# Designing a minibinder against a Janthinobacterium DUF4019 protein

The binder covers a patch of β-strands, the loops around them and some nearby helical residues, a surface that mixes greasy side chains with long, positively charged ones. The target is a DUF4019 domain-containing protein from Janthinobacterium, and the sequence shown may be just one domain. All structures and outcomes here are computed predictions, not laboratory measurements.

Target: MKKIGLLSLAVLLGACDIHFGSFANDWKTADAATDVFHQYAAQGKFSAMYGMGSALMKQQQTEQEFVQAAEQGMQIYGPMKVARQLRAACFPNQVRLLYQTDFQNGKATEKLVWQVRGNKAELISYQVEPGEVDLDSLPDSSCSK

Starting 74-residue minibinder: MSPEEREELAELAREKFAELIKEHGLEDYFAENPELREEFLAVFIYNVLKGREPEEIFEEYVLGYLNPDSFYSR

Predicted starting complex, target first:
Amino acid sequence: MKKIGLLSLAVLLGACDIHFGSFANDWKTADAATDVFHQYAAQGKFSAMYGMGSALMKQQQTEQEFVQAAEQGMQIYGPMKVARQLRAACFPNQVRLLYQTDFQNGKATEKLVWQVRGNKAELISYQVEPGEVDLDSLPDSSCSK
Amino acid sequence: MSPEEREELAELAREKFAELIKEHGLEDYFAENPELREEFLAVFIYNVLKGREPEEIFEEYVLGYLNPDSFYSR
């Protein structure tokens, strides 16, 4: 007899009681971290933004490099006014967020990748691209599924 | 769906997941990352049971994870 069938039954019964609502919790954790990250950006606290980075991100970019890029971005765009989440994608222990962010001097798209374990988020990647993105070209948000 | 039908579909999903791993050349990657494999399998089964197409699920979660740029553009 197939042992896989028995294991499948046990997993399925547990899966009915174990929701993938951990993605919903992971999404909330990443949202809260992004709110803090944006607050630091609005205050010009660029070292604090870097401090939210994962070990992996800090291996790829020094604090000085990060702060210099953030200062240059502030010089070009000015202060942040409004940020709106366009999409979210959830994976095991990772949340990717896409924001449309209005600055004093222009609009940009922010791409954030958070590593989320438990109730803690650490930034893996942060990229800012000028302009807007076509919402119809984006996959649907997957974190609430 | 009956409990028996859910079990049958989950078994098919496990087999399909292994096929998709092989088709995409990911057997060694997931052998080196077994916890991640099991987490993606759980996501895969859950979505198959919700009636989603297996290839679409695999592309969205597994291939999407492995290629971050796909999230921001097609």
């Amino acid at each position: 007899m197939k042992k896989i069938g028995l294991l499948s039954l046990a997993v399925l019964l547990g899966a009915c009681d174990i929701h993938f609502g951990s993605f919903a919790n992971d999404w909330k954790t990443a949202d809260a971290a992004t709110d803090v990250f944006h607050q630091y950006a609005a205050q010009g606290k660029f070292s604090a933004m870097y401090g939210m980075g994962s070990a992996l991100m800090k291996q790829q970019q020094t604090e000085q490099e990060f702060v210099q890029a953030a200062e240059q971005g502030m010089q070009i765009y000015g202060p942040m006014k409004v940020a709106r989440q366009l999409r979210a994608a959830c994976f095991p222990n990772q949340v990717r967020l896409l924001y449309q962010t209005d600055f004093q001097n222009g609009k940009a798209t922010e791409k954030l990748v958070w590593q989320v374990r438990g109730n803690k988020a650490e930034l893996i990647s942060y990229q800012v691209e000028p302009g807007e993105v076509d919402l119809d070209s984006l996959p649907d948000s997957s974190c609430s599924k | 769906m009956s409990p028996e039908e859910r079990e049958e579909l989950a078994e098919l999903a496990r087999e399909k997941f292994a096929e998709l791993i092989k088709e995409h050349g990911l057997e060694d990657y997931f052998a080196e990352n077994p916890e991640l494999r099991e987490e993606f399998l759980a996501v895969f089964i859950y979505n198959v049971l919700k009636g989603r197409e297996p290839e679409e699920i695999f592309e969205e979660y597994v291939l999407g994870y492995l290629n971050p740029d796909s999230f921001y553009s097609r």

Each round makes one or more swaps in the parent sequence, the best binder so far, and is compared with it. Swaps always name binder residues.

## Round 1: S73Q

S73, in the binder's C-terminal tail, has no lasting contact with the target. What is the verdict on S73Q? Predicted binding is stronger, and the swap is kept.

The binder repositions, and Q73 lies against target S137, L138 and P139. The longer side chain probably spans a gap that serine cannot.

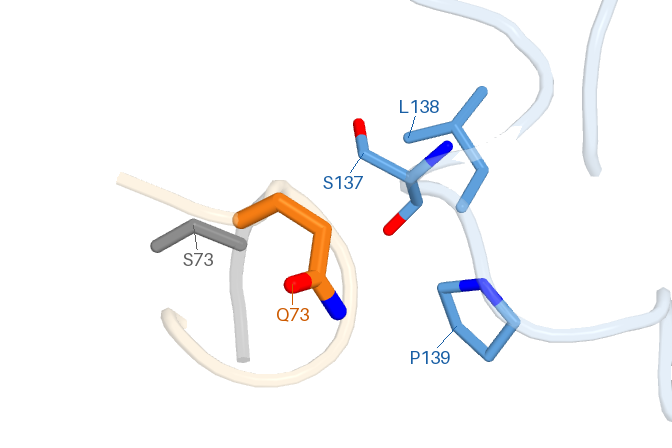
S73Q beside target S137, L138 and P139, with the old side chain gray, the new one orange and target residues blue. The close-ups each come from a single predicted structure, whose polar contacts are dashed; the text follows the consensus of the predictions, so the two can differ.

## Round 2: E39K+Y46F+Y72F+R74E

In binder helix 3, E39 touches target P92 and hydrogen-bonds to N93, while Y46 meets target F20. In the tail, Y72 rests on target L98 and K111, and R74 is free. Do these swaps improve binding? Yes, in the prediction, and all are carried forward.

The pose moves. K39 keeps the hydrogen bond and lies closer along N93, F46 stays on F20, F72 adds target R96 and L97, and E74 grazes target S137. Phenylalanine may suit the greasy strand surface, but no swap can be credited individually.

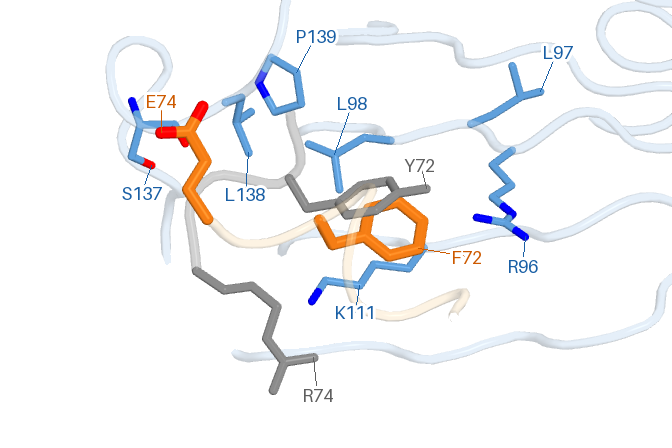
Y72F and R74E with target R96, L97, L98, K111 and S137 to P139.

## Round 3: E74K

The binder's last residue, E74, only brushes target S137. How does E74K change affinity? It probably raises it, so K74 joins the parent sequence.

K74 settles against S137, and binder F72 now reaches target V113. Lysine's long hydrocarbon stem may help seat the tail.

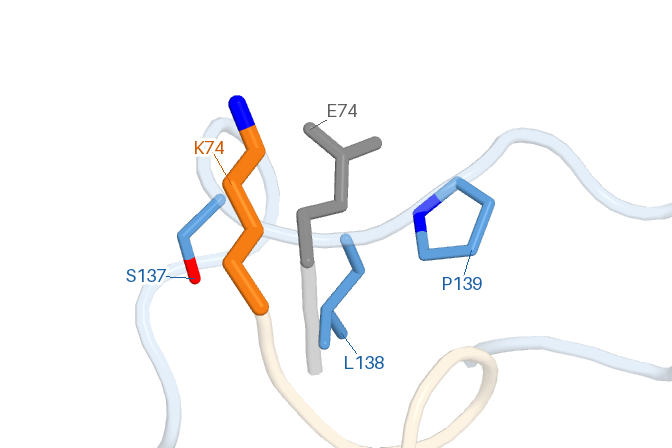
E74K near target S137, L138 and P139.

## Round 4: F40W+S70L+K74H

F40 in helix 3 sits on target P92. In the tail, S70 skims target P139 and K74 meets S137. What is the verdict on this set? Predicted binding is far weaker, and the parent sequence stands.

The variant cannot be placed reliably on the target. Tryptophan might crowd P92, but the cause remains open.

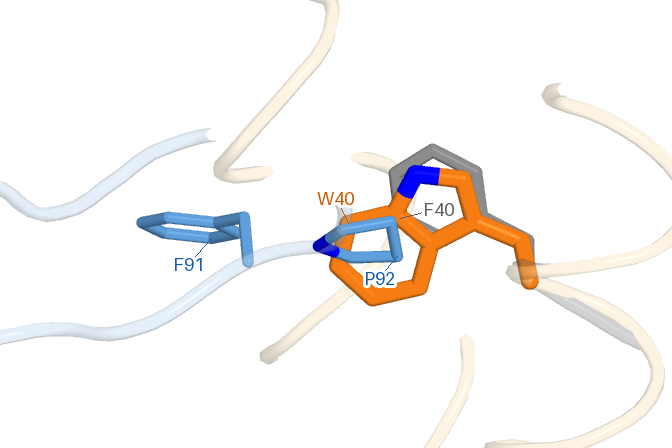
F40W near target F91 and P92, with the variant overlaid on the earlier design's pose.

## Round 5: K39A

K39 lies along target P92 and N93 and hydrogen-bonds to the latter. Does K39A help the binder hold on? No, it is predicted to bind far worse and is dropped.

A39 touches only P92. Glutamate and lysine both bond to N93, which suggests that this position needs reach and a polar tip.

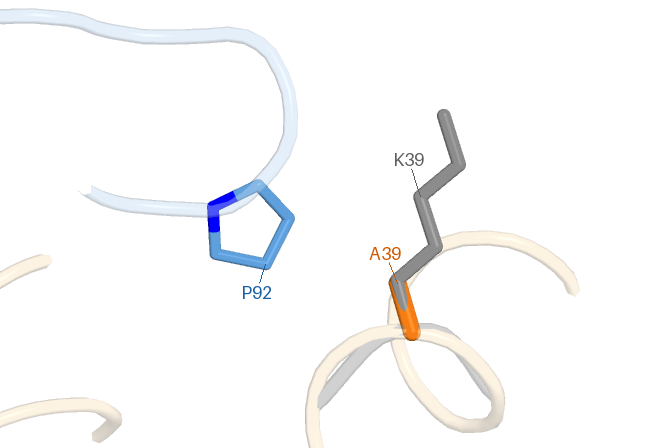
K39A beside target P92, with the old binder overlaid on the new pose.

## Round 6: R6G+L36E+F46D

R6 in helix 1 has no steady partner. In helix 3, L36 grazes target P92 and N93, and F46 covers target F20 and G21. How do these swaps change affinity? They probably lower it sharply and are discarded.

None of the new residues holds a contact. The binder shifts, losing the K39 bond to target N93 and the V43 contact with target F20. Replacing greasy groups with acids is a plausible cause, though glycine may also loosen helix 1.

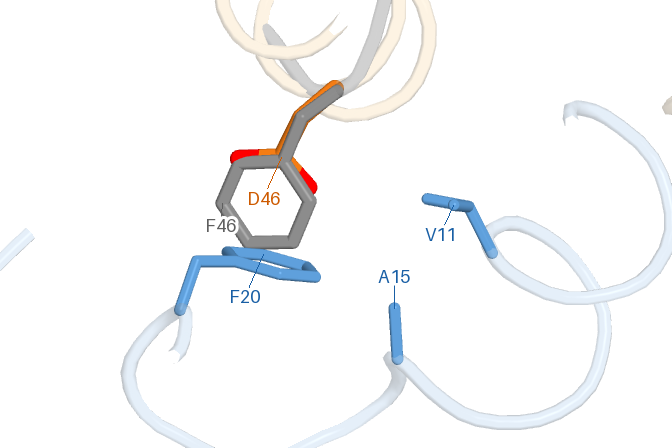
F46D with target V11, A15 and F20, the old binder overlaid on the new pose.

## Round 7: F71I

F71 in the tail spreads across target strand residues R87, A88, A89, R96 and L98. What is the verdict on F71I? Modelled binding is weaker, so F71 stays.

I71 retains all but L98. Binder F46 loses target G21 and F72 loses target V113. New backbone hydrogen bonds, from N67 to target R96 and K74 to target S137, apparently do not make up for the reduced coverage.

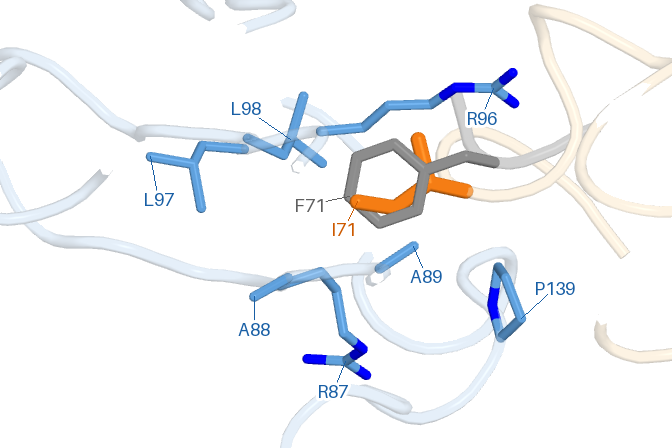
F71I with target R87 to A89, R96 to L98 and P139.

## Round 8: A42L+F71E

A42 in helix 3 lightly touches target D17 and F20, while F71 covers the strands. Does this pair tighten binding? No, predicted binding falls steeply, and neither swap is kept.

In a shifted pose, L42 grazes target A15. E71 forms a salt bridge with target R96 and still meets A89, but leaves R87, A88 and L98. The charge pair may be poor compensation for lost nonpolar contact, though L42 could share the blame.

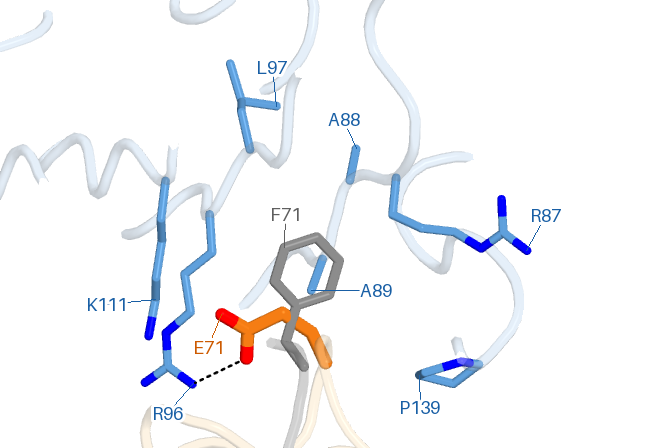
F71E with target R87 to A89, R96, L97, K111 and P139.

## Round 9: Y61W

Y61 in helix 4 leans on target F23. How does Y61W change affinity? It probably lowers it greatly, so tyrosine remains.

W61 touches target F91 and P92 as well as F23, but the binder moves and F46 leaves target G21. The larger ring may gain its contacts by displacing the rest of the interface.

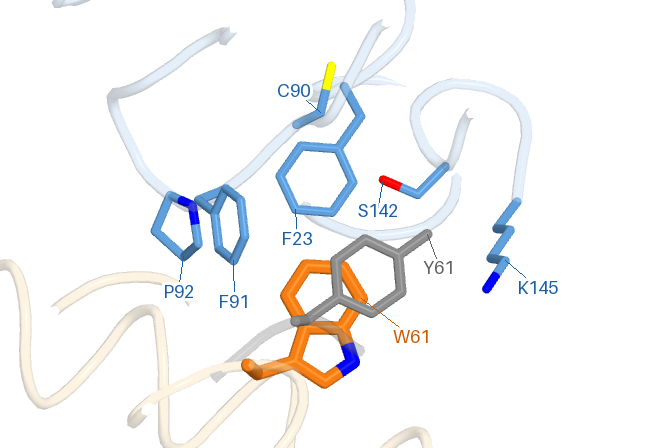
Y61W among target F23, C90, F91, P92, S142 and K145.

## Round 10: F40L+F46Y+Y61K+F71V

These binder aromatics meet target P92 (F40), F20 and G21 (F46), F23 (Y61) and the strands (F71). What is the verdict on changing them together? Computed binding is much weaker, and the parent sequence is unchanged.

L40 keeps P92, Y46 meets target D17 and G21, and V71 misses L98. K61 trades F23 for hydrogen bonds to the backbone of target C90 and S142. Losing several rings may cost more than new polar contacts return.

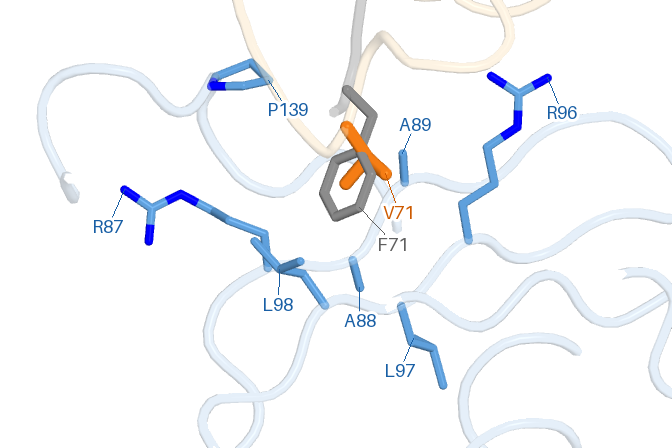
F71V with target R87 to A89, R96 to L98 and P139.

## Round 11: N47Q+S70Y+F71I

N47 in helix 3 has no stable contact, S70 skims target P139, and F71 lies across the strands. Do these swaps improve binding? Yes, predicted binding rises, and this becomes the parent sequence.

Q47 hydrogen-bonds to the backbone of target K145. Y70 covers target A89, F91 and P139, while I71 meets R87, A89, R96 and P139. Binder E60 and Y61 also engage target S142. Since F71I alone is unfavorable, the gain probably depends on Q47, Y70 or both.

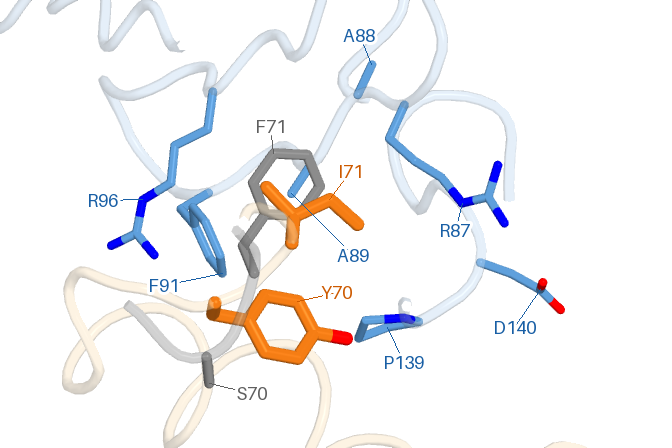
F71I and S70Y with target R87 to A89, F91, R96, P139 and D140.

## Round 12: A42G

A42 now just brushes target F20 and G21. How does A42G change affinity? It probably leaves it about the same, and the swap is not adopted.

The pose shifts and G42 grazes target C16 and I18. Alanine's methyl group seems to contribute little.

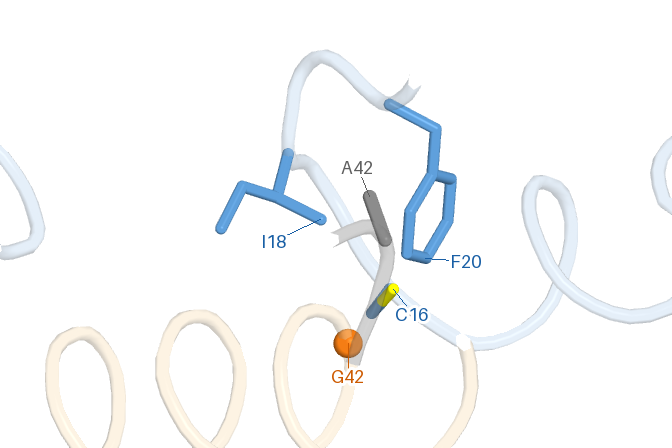
A42G near target C16, I18 and F20.

## Round 13: F46Y+K50D+R52W+F72Q

F46 rests on target I18 and G21. K50 in helix 3 and R52 in the following loop sit near the like-charged target K145. F72 contacts target R96, L98, K111 and V113. What is the verdict on this set? Predicted binding is far weaker, and the set is rejected.

No dependable pose emerges. Removing the F72 ring from its broad patch is one suspect, but the swaps cannot be separated.

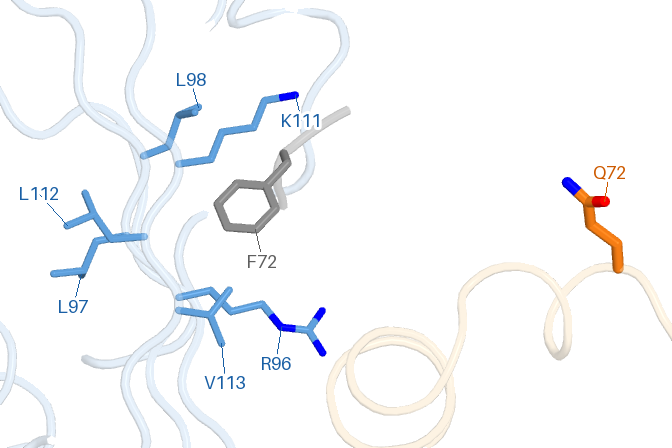
F72Q with target R96 to L98 and K111 to V113, the variant overlaid on the earlier design's pose.

## Round 14: A42G+F46Y

In helix 3, A42 skims target F20 and G21, and F46 meets I18 and G21. Does this pair strengthen binding? Yes, according to the prediction, and both swaps are kept.

G42 has no steady contact, and Y46 only grazes target F20 and K145, so contacts do not explain the gain. A42G alone changes little, which points to tyrosine or to the combination.

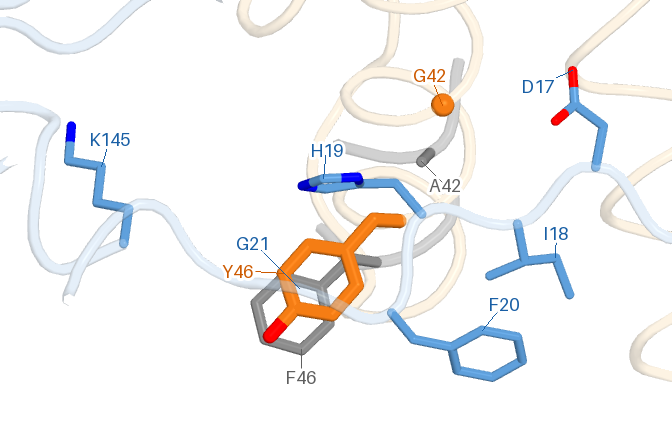
F46Y and A42G with target D17 to G21 and K145.

## Round 15: K50R+Y70L+I71G

K50 brushes target K145, while Y70 and I71 together cover target R87, A89, F91, R96 and P139. How do these swaps change affinity? They probably reduce it substantially and are not retained.

R50 still grazes K145, but L70 loses its contacts and G71 merely skims P139. The pose moves, breaking the backbone bond between binder N67 and target R96. The tail has likely lost the bulk that seats it.

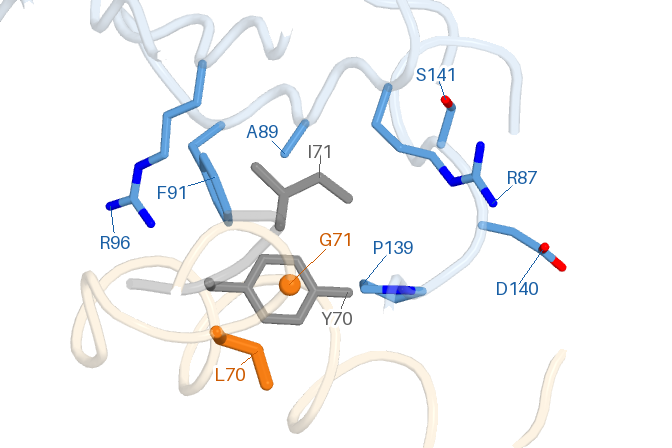
I71G and Y70L with target R87, A89, F91, R96 and P139 to S141.

## Round 16: E59K

E59 in helix 4 has no regular target partner. What is the verdict on E59K? Predicted binding shows no real change, and the parent sequence stays.

K59 is equally unengaged, which probably explains why reversing the charge matters little, although binder L36 slips off target P92.

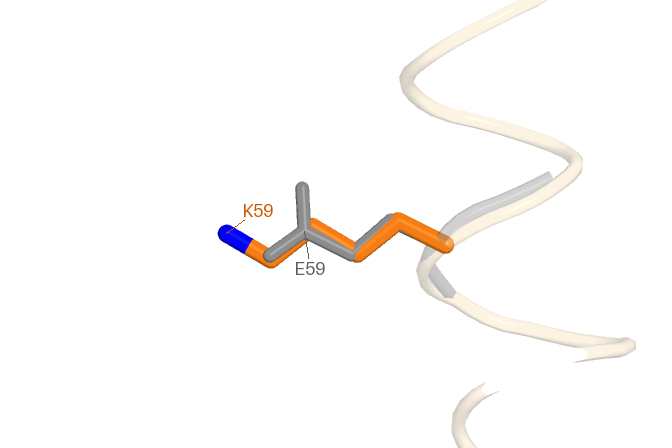
E59K, with no target residue close enough to be drawn.

## The resulting design

The best design comes from round 14. It carries E39K+A42G+N47Q+S70Y+F71I+Y72F+S73Q+R74K, with position 46 back at its original tyrosine. It is predicted to bind far better than the start, through a confidently modelled interface.

Final sequence: MSPEEREELAELAREKFAELIKEHGLEDYFAENPELREKFLGVFIYQVLKGREPEEIFEEYVLGYLNPDYIFQK

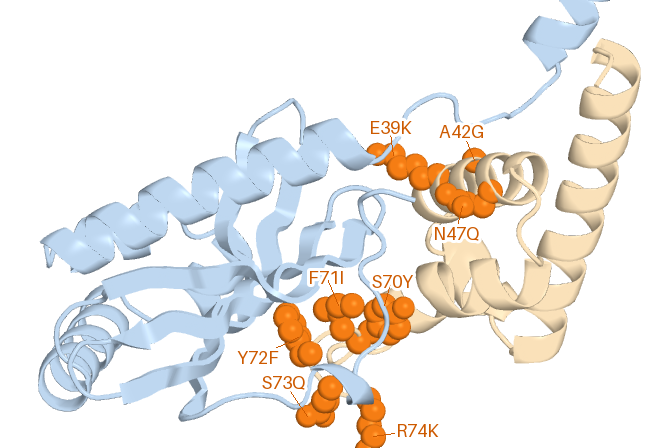
The whole final complex, with the target pale blue, the binder pale orange and side chains that differ from the start as orange spheres.

## What this target wants

The predictions favor large, mostly nonpolar side chains at binder positions 70 to 72. Y70, I71 and F72 cover the target's strands and P139, with isoleucine favored only alongside Y70 and Q47. Glutamine at 73 and lysine at 74 each help when introduced.

In helix 4, Y61 meets target F23 and S142, Y65 meets F91 and Q94, and E60 forms a salt bridge with K145. Backbone hydrogen bonds tie G64, Y65 and N67 to target R96.

In helix 3, the predictions favor a long, polar-tipped residue at 39 to reach target N93, and an aromatic at 46. Nonpolar L36 and F40 cover target P92, V43 and I45 meet target F23 and I18, and Q47 bonds to the K145 backbone.

The predictions argue against alanine at 39 and tryptophan at 61. Less certainly, because the evidence comes from combined swaps, they also disfavor acids at 46 or 71 and stripping nonpolar bulk from 70 to 72.